Q: The target is a SnoaL-like domain-containing protein from Pseudomonadota, and the binder is a nanobody. Residues are numbered sequentially along each chain shown. How does the starting design sit?
Target sequence: MRGLCYEKLFDNIDRKRMEDFLSFLTEDIKLSIANNPAASGKEEVRTIVGAFWQTINGLKHHIHHVIESDDYVVFESLVTYTRLDQKEVSVPCATIIKLRHELISEWRIYVDASPVFSAA
Starting binder sequence: QVQLQESGGGLVQPGGSLRLSCIASGRTDGIVLMGWFRQVPGKERTFVSGILLKSDTTYYVNSVKGRFTISRDRAKNTVYLQMNSLKPEDTAVYYCAALDVKRFLFYWGQGTQVTVSS

Structure prediction before any mutation:
Amino acid sequence: MRGLCYEKLFDNIDRKRMEDFLSFLTEDIKLSIANNPAASGKEEVRTIVGAFWQTINGLKHHIHHVIESDDYVVFESLVTYTRLDQKEVSVPCATIIKLRHELISEWRIYVDASPVFSAA
Amino acid sequence: QVQLQESGGGLVQPGGSLRLSCIASGRTDGIVLMGWFRQVPGKERTFVSGILLKSDTTYYVNSVKGRFTISRDRAKNTVYLQMNSLKPEDTAVYYCAALDVKRFLFYWGQGTQVTVSS
Repeated sequence: MRGLCYEKLFDNIDRKRMEDFLSFLTEDIKLSIANNPAASGKEEVRTIVGAFWQTINGLKHHIHHVIESDDYVVFESLVTYTRLDQKEVSVPCATIIKLRHELISEWRIYVDASPVFSAA
Repeated sequence: QVQLQESGGGLVQPGGSLRLSCIASGRTDGIVLMGWFRQVPGKERTFVSGILLKSDTTYYVNSVKGRFTISRDRAKNTVYLQMNSLKPEDTAVYYCAALDVKRFLFYWGQGTQVTVSS
């Protein structure tokens, strides 16, 4: 039985609790968005995620399905962003994580978040 | 690959003005947002101002509204931050930033120091 609590993980992200979020990750975490290896290690994750969180007024993960296989977990979700202009947009997102000793060592995100920054 | 080159930082007295510039070069076709972050030693970079490249919609944090103006020259791929009525609290390293949202990729400049001191 896995010790990872997905609800707590996404609650920390949705509340922008950076240190609590980082506590779920290994020190050598690899975060990628589609073809982009966006961050390696906790400090790069802090920088990129922290910068992105400041370009939005909020986010909320609505997890539809969780698929677990060996040390991988896949989340099918709808993410609702509150834009800096206060409008809300929702986009589908697929997230793949790989676990090592109950911590996340890989985080791969597949999403088109361009509506968050469109003129409307 | 996008390169960002900042200029315009320096030392200024309280109440003074500075204009920061950031030139973007390289493959800029995926960039949706350009703007400025600032960082005080020992703290995280914090968002200051941004401009959406398609619509020229501008954003400011509350602490700089009315004092700072972000603008751009579309022909030169250049973003400006006019900083007026500067306060000691504005002292920081200012980083130009560009966001390619489809790749979740921030490009950063090298940083330019702004110091507001008598």

A: Poses and rankings alike are computed, not measured, so experiments could tell a different story. In the starting model, the binder's F37, F106 and W108 rest against target A51, with F106 also reaching target F52 and T55. Binder V32, L52, L99 and V101 gather around target F117, near the end of the chain. Binder E44 forms a salt bridge with target R46, and the backbones of binder R45 and F47 hydrogen-bond to target Q54. In CDR3, the backbone of R103 hydrogen-bonds to target N36.

Q: Round 1 makes one swap, F106Y. This CDR3 residue lies against target A51, F52 and T55. What does adding a hydroxyl to the ring do?

A: The swap is predicted to impair binding severely, so the starting design remains the incumbent. F106 fills a mostly greasy spot, whereas the model finds no placement for Y106 that it can trust. A likely reason is that the added hydroxyl is poorly suited to such nonpolar surroundings.

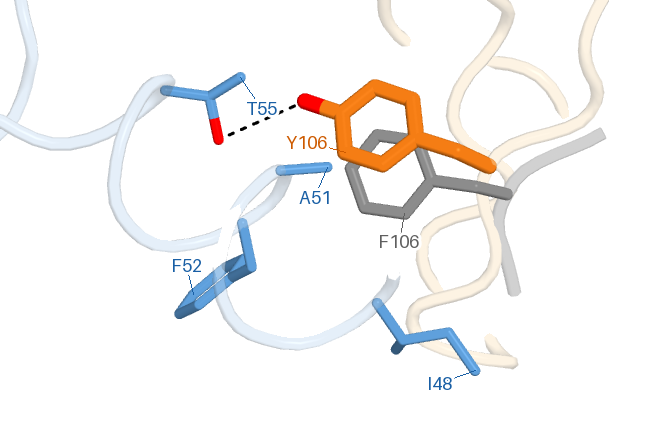
Close-up of F106Y, with the old side chain in gray, the new one in orange and target I48, A51, F52 and T55 in blue. These views use one predicted model apiece and draw its polar contacts as dashes; the text counts only contacts that most of the models share.

Q: Round 2 combines L52Y and S55E in CDR2 with R103Q in CDR3. L52 touches target F117, S55 has only slight contact with target A119, and R103 meets target N36. What happens?

A: The modelled interface improves greatly, and the triple variant becomes the incumbent. Y52 keeps target F117 and adds R83 and L84. E55 forms a salt bridge with target R83, and its side chain hydrogen-bonds to the backbone of target A119, although target D85, also negative, is close by. Q103 keeps the contacts R103 had. The new charge pairing probably helps, but the three swaps arrive together and the credit can't be divided.

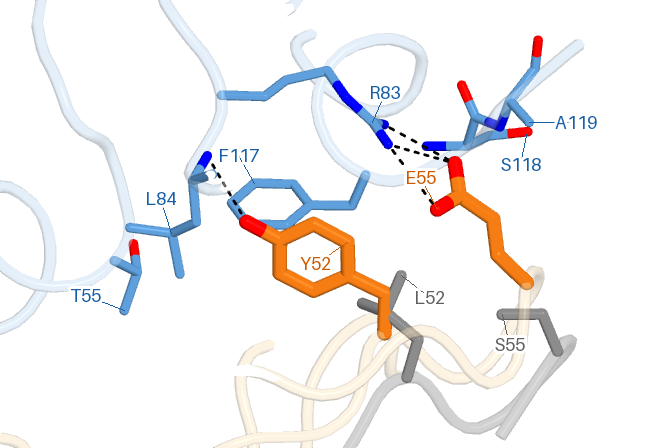
Close-up of L52Y and S55E beside target T55, R83, L84, F117, S118 and A119.

Q: Round 3 is V101G, in CDR3. V101 sits against target A113, S114 and F117. What if its side chain is removed?

A: The predicted effect is close to nil, and the incumbent stays. G101 gives up the side-chain contacts, but its backbone now hydrogen-bonds with the backbone of target A113. Nearby, F104 gains target V111 and A113, while Q103 loses its hydrogen bond to target N36. These gains and losses may roughly cancel.

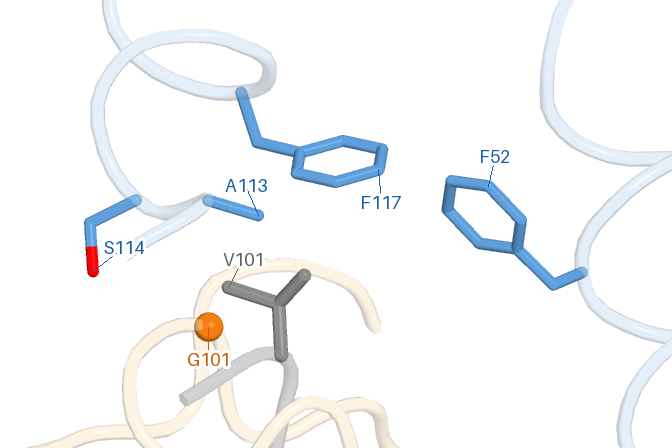
Close-up of V101G beside target F52, A113, S114 and F117.

Q: Round 4 changes three CDR3 residues: K102N, L105F and F106P. K102 and L105 have only light contacts, while F106 lies on target A51, F52 and T55. How does the set fare?

A: It is predicted to bind worse, and the incumbent stays. N102 gains a backbone hydrogen bond to target N36, and F105 reaches target I48. P106, however, keeps only target A51, and framework contacts fade too: F37 with target A51, E44 with target R46, and the F47 backbone bond to target Q54. Proline offers less greasy surface than phenylalanine, which may contribute, though no single swap can be blamed.

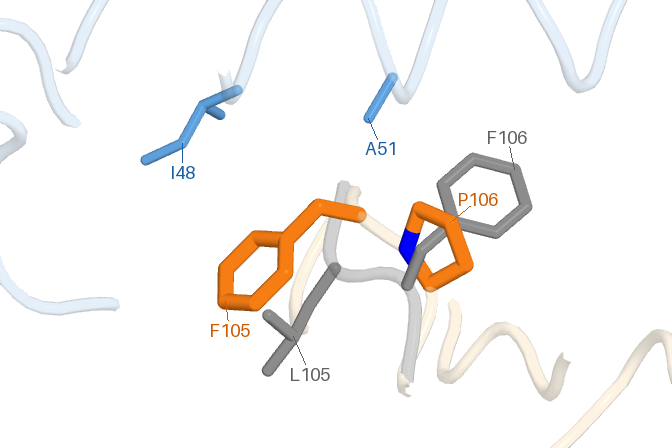
Close-up of F106P and L105F near target I48 and A51, with the old binder laid onto the new pose.

Q: Round 5 brings Y52H and K54T in CDR2 and V101Y in CDR3. Y52 spans target R83, L84 and F117, K54 lightly touches F117 and S118, and V101 meets A113, S114 and F117. What does the model say?

A: The set is much less likely to bind, by the model, so the incumbent holds. H52 hydrogen-bonds to the backbone of target F117 and touches A119, but loses R83 and L84. T54 has no lasting contact, and Y101 drops target A113. E55 also loses its hydrogen bond to the backbone of target A119. The smaller, more polar H52 may cover this surface less well, but the three effects are not separated.

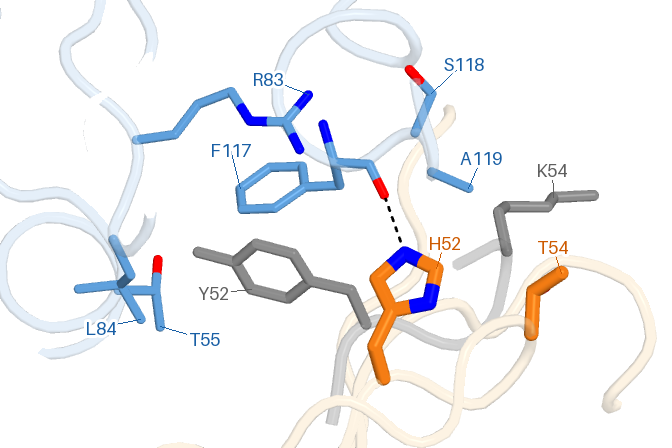
Close-up of Y52H and K54T beside target T55, R83, L84, F117, S118 and A119.

Q: Round 6 tries V32W in CDR1 with V101P and L105W in CDR3. V32 touches target F117, V101 touches A113, S114 and F117, and L105 grazes N36. Does more bulk pay?

A: The modelled interface deteriorates, and the incumbent stays. That is not for want of contacts: W32 adds target S114 and S118, W105 settles on N36 and I48, and P101 keeps its neighbors while gaining a backbone-to-backbone hydrogen bond with A113. Only Q103's contact with target N36 is lost. The listed contacts don't explain the result.

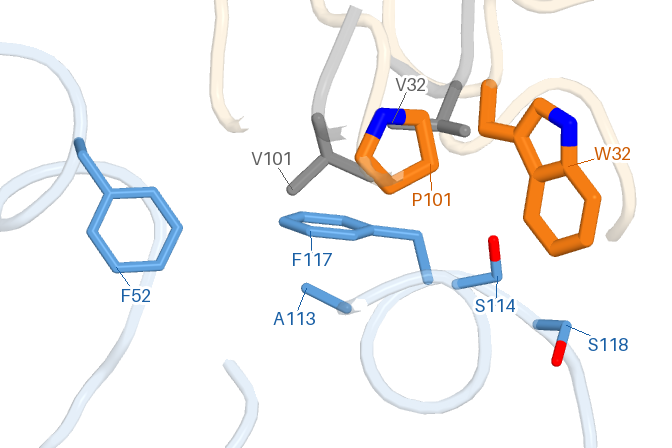
Close-up of V101P and V32W beside target F52, A113, S114, F117 and S118.

Q: Round 7 is L99F alone. L99, in CDR3, rests on target F117. What does an aromatic ring do there?

A: The swap is predicted to improve binding, and L99F joins the incumbent. F99 keeps target F117 and also reaches F52. A larger, aromatic side chain probably suits a spot between two target phenylalanines, and since nothing else changes, the gain belongs to this swap.

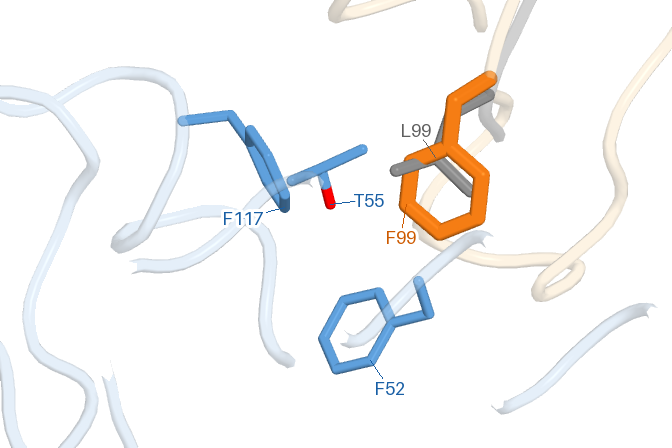
Close-up of L99F beside target F52, T55 and F117.

Q: Round 8 pairs V32S in CDR1 with K102R and F104A in CDR3. V32 touches target F117, K102 makes light contacts, and F104 covers target I33, I48 and F52. What follows?

A: Binding is predicted to be worse, and the incumbent is unchanged. S32 still touches target F117, but R102 has no steady contact and A104 keeps only I33. In partial return, F47 gains target T55 and L105 gains N36. Losing greasy surface at 104 may cost something here, but the swaps come as a group.

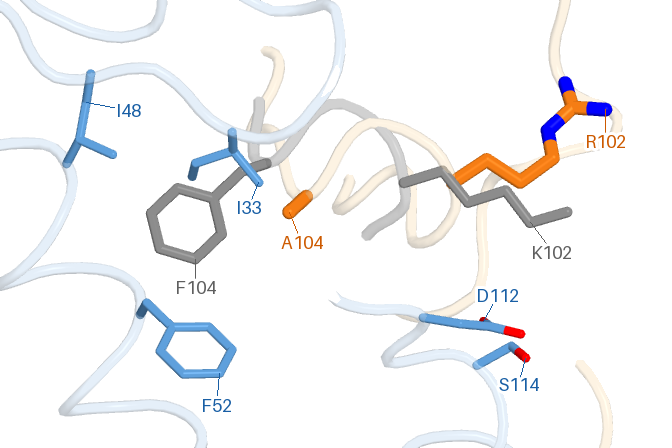
Close-up of F104A and K102R beside target I33, I48, F52, D112 and S114.

Q: Round 9 returns to position 106 with F106L. F106 still sits on target A51, F52 and T55. Is a greasy side chain without a ring enough?

A: The model ranks it about level with the incumbent, which stays. L106 holds target A51 and adds Q54, but loses F52 and T55. The backbones of R45 and F47 lose their hydrogen bonds to target Q54, while Y52 gains D85 and F99 gains T55. Leucine stays nonpolar, which may be why it is tolerated where tyrosine was not.

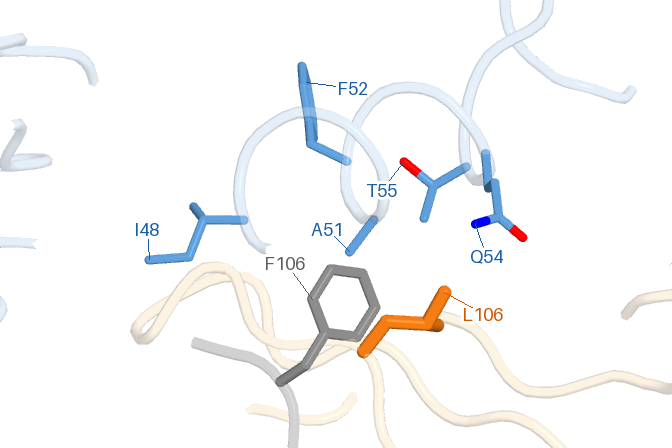
Close-up of F106L beside target I48, A51, F52, Q54 and T55.

Q: Round 10 is L105M, in CDR3, where L105 only skims target N36 and I48. Does it matter?

A: Hardly: no clear change is predicted, and the incumbent remains. M105 still grazes target I48 and loses its slight touch on N36. One greasy, flexible side chain replaces another of similar size, at a place with little contact to lose.

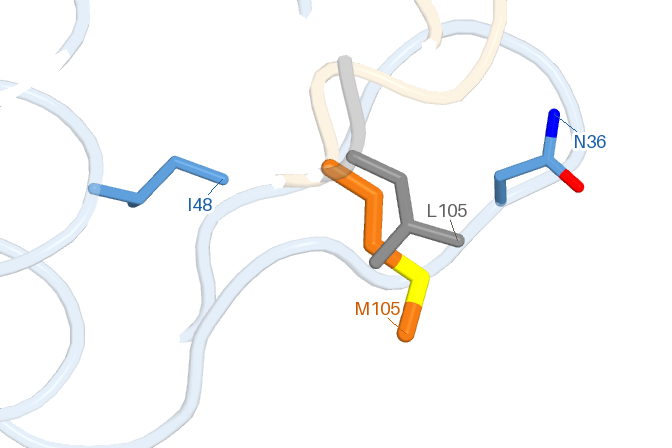
Close-up of L105M beside target N36 and I48.

Q: Round 11 is L33P, in CDR1. L33 rests on target T55. How does proline do?

A: The predicted effect is strongly negative, so the incumbent stays. P33 trades target T55 for F117, and the disturbance spreads: V101 loses target A113, Q103 loses N36 and F104 loses I48. Proline is rigid and may force the loop into a different shape, which would fit these scattered losses.

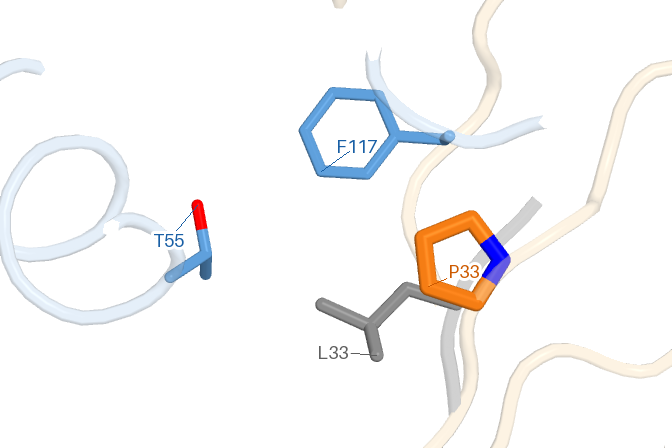
Close-up of L33P beside target T55 and F117.

Q: Round 12 combines L33F in CDR1 with Y52Q and Y59H in CDR2. L33 touches target T55, Y52 covers R83 and F117, and Y59 touches L84. What is the result?

A: The trio is predicted to bind much worse, and the incumbent is kept. F33 adds target F117 and H59 adds D85, yet Q52 is left with only faint contacts. V101 also loses target F117, and F104 loses I48. Replacing an aromatic ring with a polar chain at 52 is a plausible cost, though the other two swaps may share it.

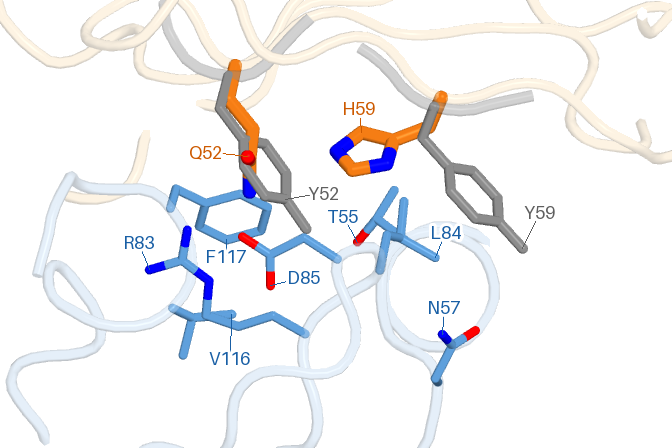
Close-up of Y52Q and Y59H beside target T55, N57, R83, L84, D85, V116 and F117.

Q: Round 13 makes three CDR3 swaps: V101G, F104A and L105I. V101 meets target A113, S114 and F117, F104 covers I33, I48 and F52, and L105 grazes N36 and I48. How do they do together?

A: The modelled interface improves, and all three swaps enter the incumbent. G101's backbone hydrogen-bonds with the backbones of target A113 and S114, while I105 settles on I33 and N36. A104 keeps only faint contacts. L33 gains target F117 and F47 gains T55, but Q103 no longer rests on N36. The backbone pairing may make up for the lost side chains. V101G alone was neutral and F104A sat in a losing group, so the gain belongs to the combination.

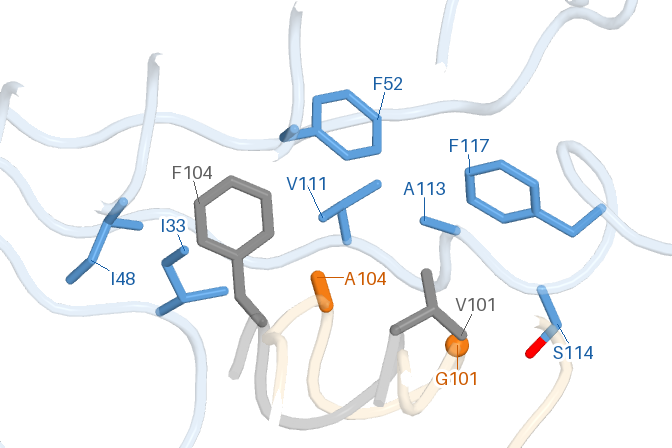
Close-up of V101G and F104A beside target I33, I48, F52, V111, A113, S114 and F117.

Q: Round 14 joins L33Y in CDR1, Y52H in CDR2 and F99Y in CDR3. L33 touches target T55 and F117, Y52 touches R83 and F117, and F99 touches F52, A113 and F117. What now?

A: The set is less likely to bind, by the model, and the incumbent stays. Y33 and Y99 keep the contacts of the residues they replace. H52 hydrogen-bonds to target R83 and to the backbone of F117, and E44 regains its salt bridge with R46. On contacts alone this looks sound, so they don't account for the decline.

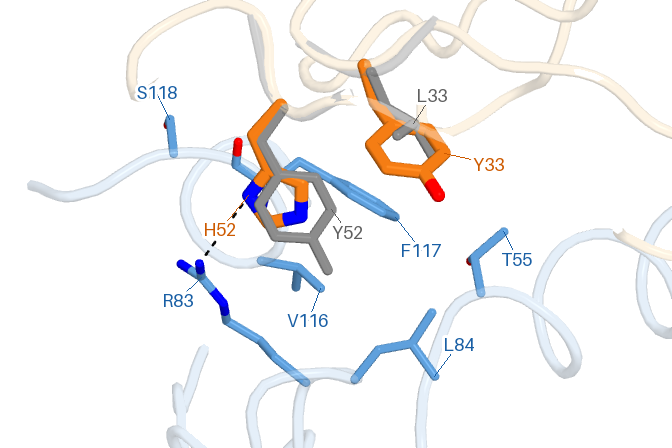
Close-up of Y52H and L33Y beside target T55, R83, L84, V116, F117 and S118.

Q: Round 15 combines V32N in CDR1, Y59W in CDR2 and F99I in CDR3. V32 touches target F117, Y59 touches L84 and D85 with a hydrogen bond to D85, and F99 covers F52, A113 and F117. How does it rank?

A: Binding is predicted to be much worse, so the incumbent holds. N32 gains a hydrogen bond to target S118, but W59 loses D85 altogether and I99 gives up F52 and A113. K102 also loses its backbone bond to target S114. Isoleucine lacks the aromatic ring that seems to suit position 99, though the group hides each swap's share.

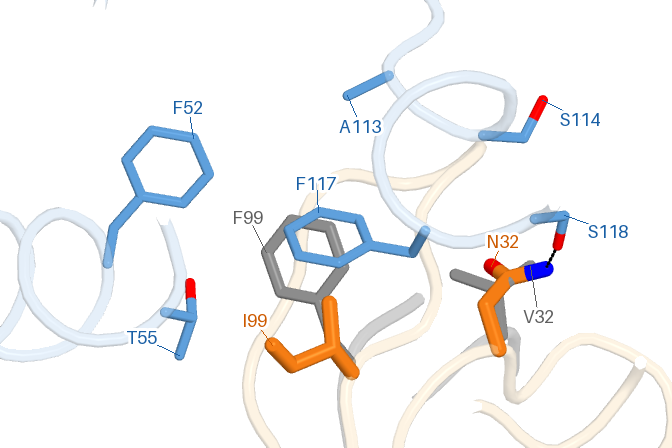
Close-up of F99I and V32N beside target F52, T55, A113, S114, F117 and S118.

Q: Round 16 tries V32L and L33V in CDR1 with I105N in CDR3. V32 touches target F117, L33 touches T55 and F117, and I105 rests on I33 and N36. What does the model predict?

A: A far weaker binder, and the incumbent stays. L32 adds target S114, but V33 loses T55. N105 hydrogen-bonds to target N36 and gives up I33. Elsewhere, E55 loses its hydrogen bond to the backbone of A119, while E44 regains its salt bridge with R46. The smaller V33 and the polar N105 both give up greasy contact, a possible but unseparated cause.

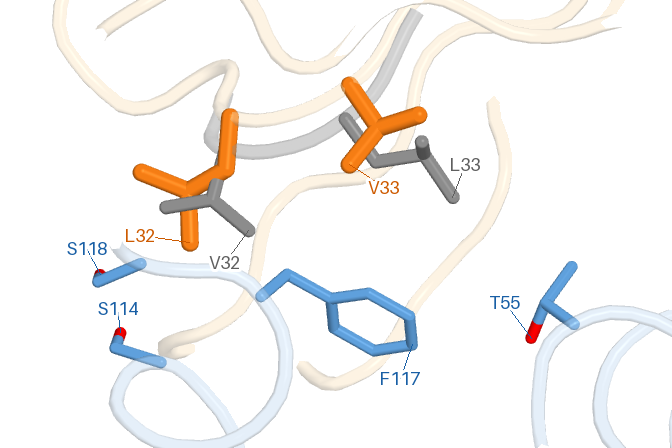
Close-up of V32L and L33V beside target T55, S114, F117 and S118.

Q: Round 17 is K102R alone. In CDR3, K102 forms a salt bridge with target D112, and its backbone hydrogen-bonds to S114. Does the other basic residue serve as well?

A: About as well: the predicted effect is negligible, and the incumbent is retained. R102 keeps the backbone bond to target S114 but not the salt bridge with D112. That ion pair may therefore add little to the prediction.

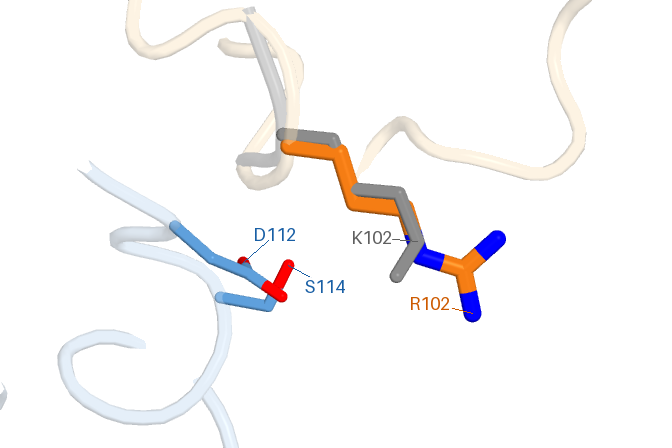
Close-up of K102R beside target D112 and S114.

Q: Round 18 combines E55R in CDR2 with I105V and F106V in CDR3. E55 pairs with target R83 and its side chain hydrogen-bonds to the backbone of A119, I105 rests on I33 and N36, and F106 fills the spot by A51, F52 and T55. What happens?

A: The modelled interface deteriorates sharply, and the incumbent stands. The model can't place any of the three new residues reliably, so there are no new contacts to read. R55 would set a positive charge near target R83, a likely source of repulsion, but the other two swaps may also contribute.

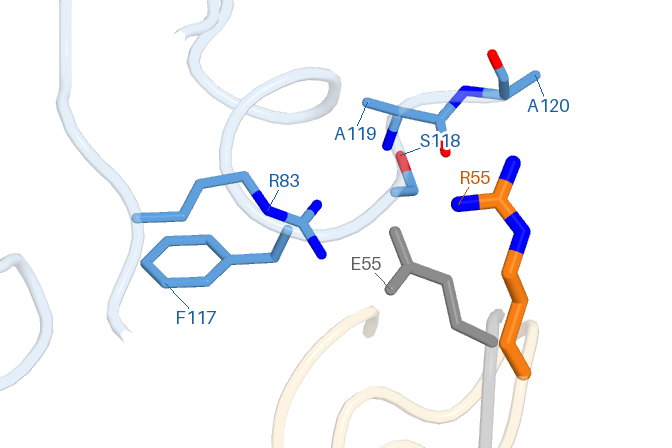
Close-up of E55R near target R83, F117, S118, A119 and A120, with the variant laid onto the earlier design's pose.

Q: Which design is best overall?

A: The one from round 13, which carries L52Y, S55E, L99F, V101G, R103Q, F104A and L105I. It is predicted to bind far better than the starting design, and the model is confident of its pose.
Final binder sequence: QVQLQESGGGLVQPGGSLRLSCIASGRTDGIVLMGWFRQVPGKERTFVSGIYLKEDTTYYVNSVKGRFTISRDRAKNTVYLQMNSLKPEDTAVYYCAAFDGKQAIFYWGQGTQVTVSS

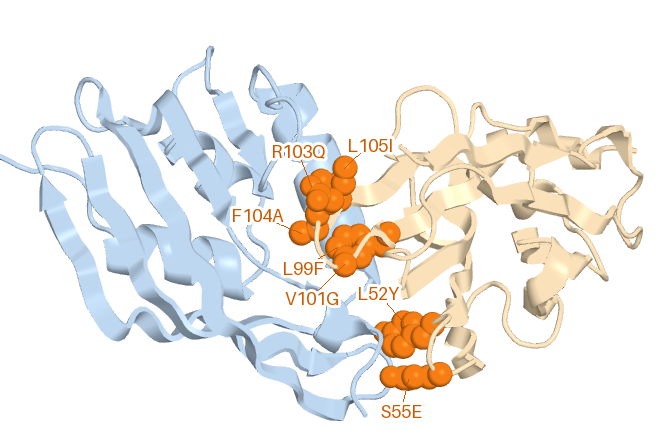
The whole final complex, with the target in pale blue, the binder in pale orange and the side chains that differ from the start as orange spheres.

Q: So what does this target want from a binder?

A: The predictions favor a greasy, partly aromatic surface over target A51, F52, T55 and F117, with an acid beside R83. The clearest lessons come from single swaps. Position 99 prefers phenylalanine to leucine. Position 106 accepts phenylalanine or leucine, but not tyrosine. Position 33 should avoid proline, and leucine remains the best choice tried there. Position 102 takes lysine or arginine equally well.

Other lessons are less certain because swaps came together. Tyrosine at 52 and glutamate at 55 arrived in a strongly favored group, and every later group that replaced either one lost ground. Glycine at 101 is neutral alone and favored alongside A104 and I105, where its backbone pairs with the target. Position 105 tolerates methionine, and isoleucine belongs to the best design. V32 and Y59 are best left alone for now, since their replacements appear only in losing groups. Above all, extra contacts do not guarantee a better prediction: bulky tryptophans gained several and their group still fell behind.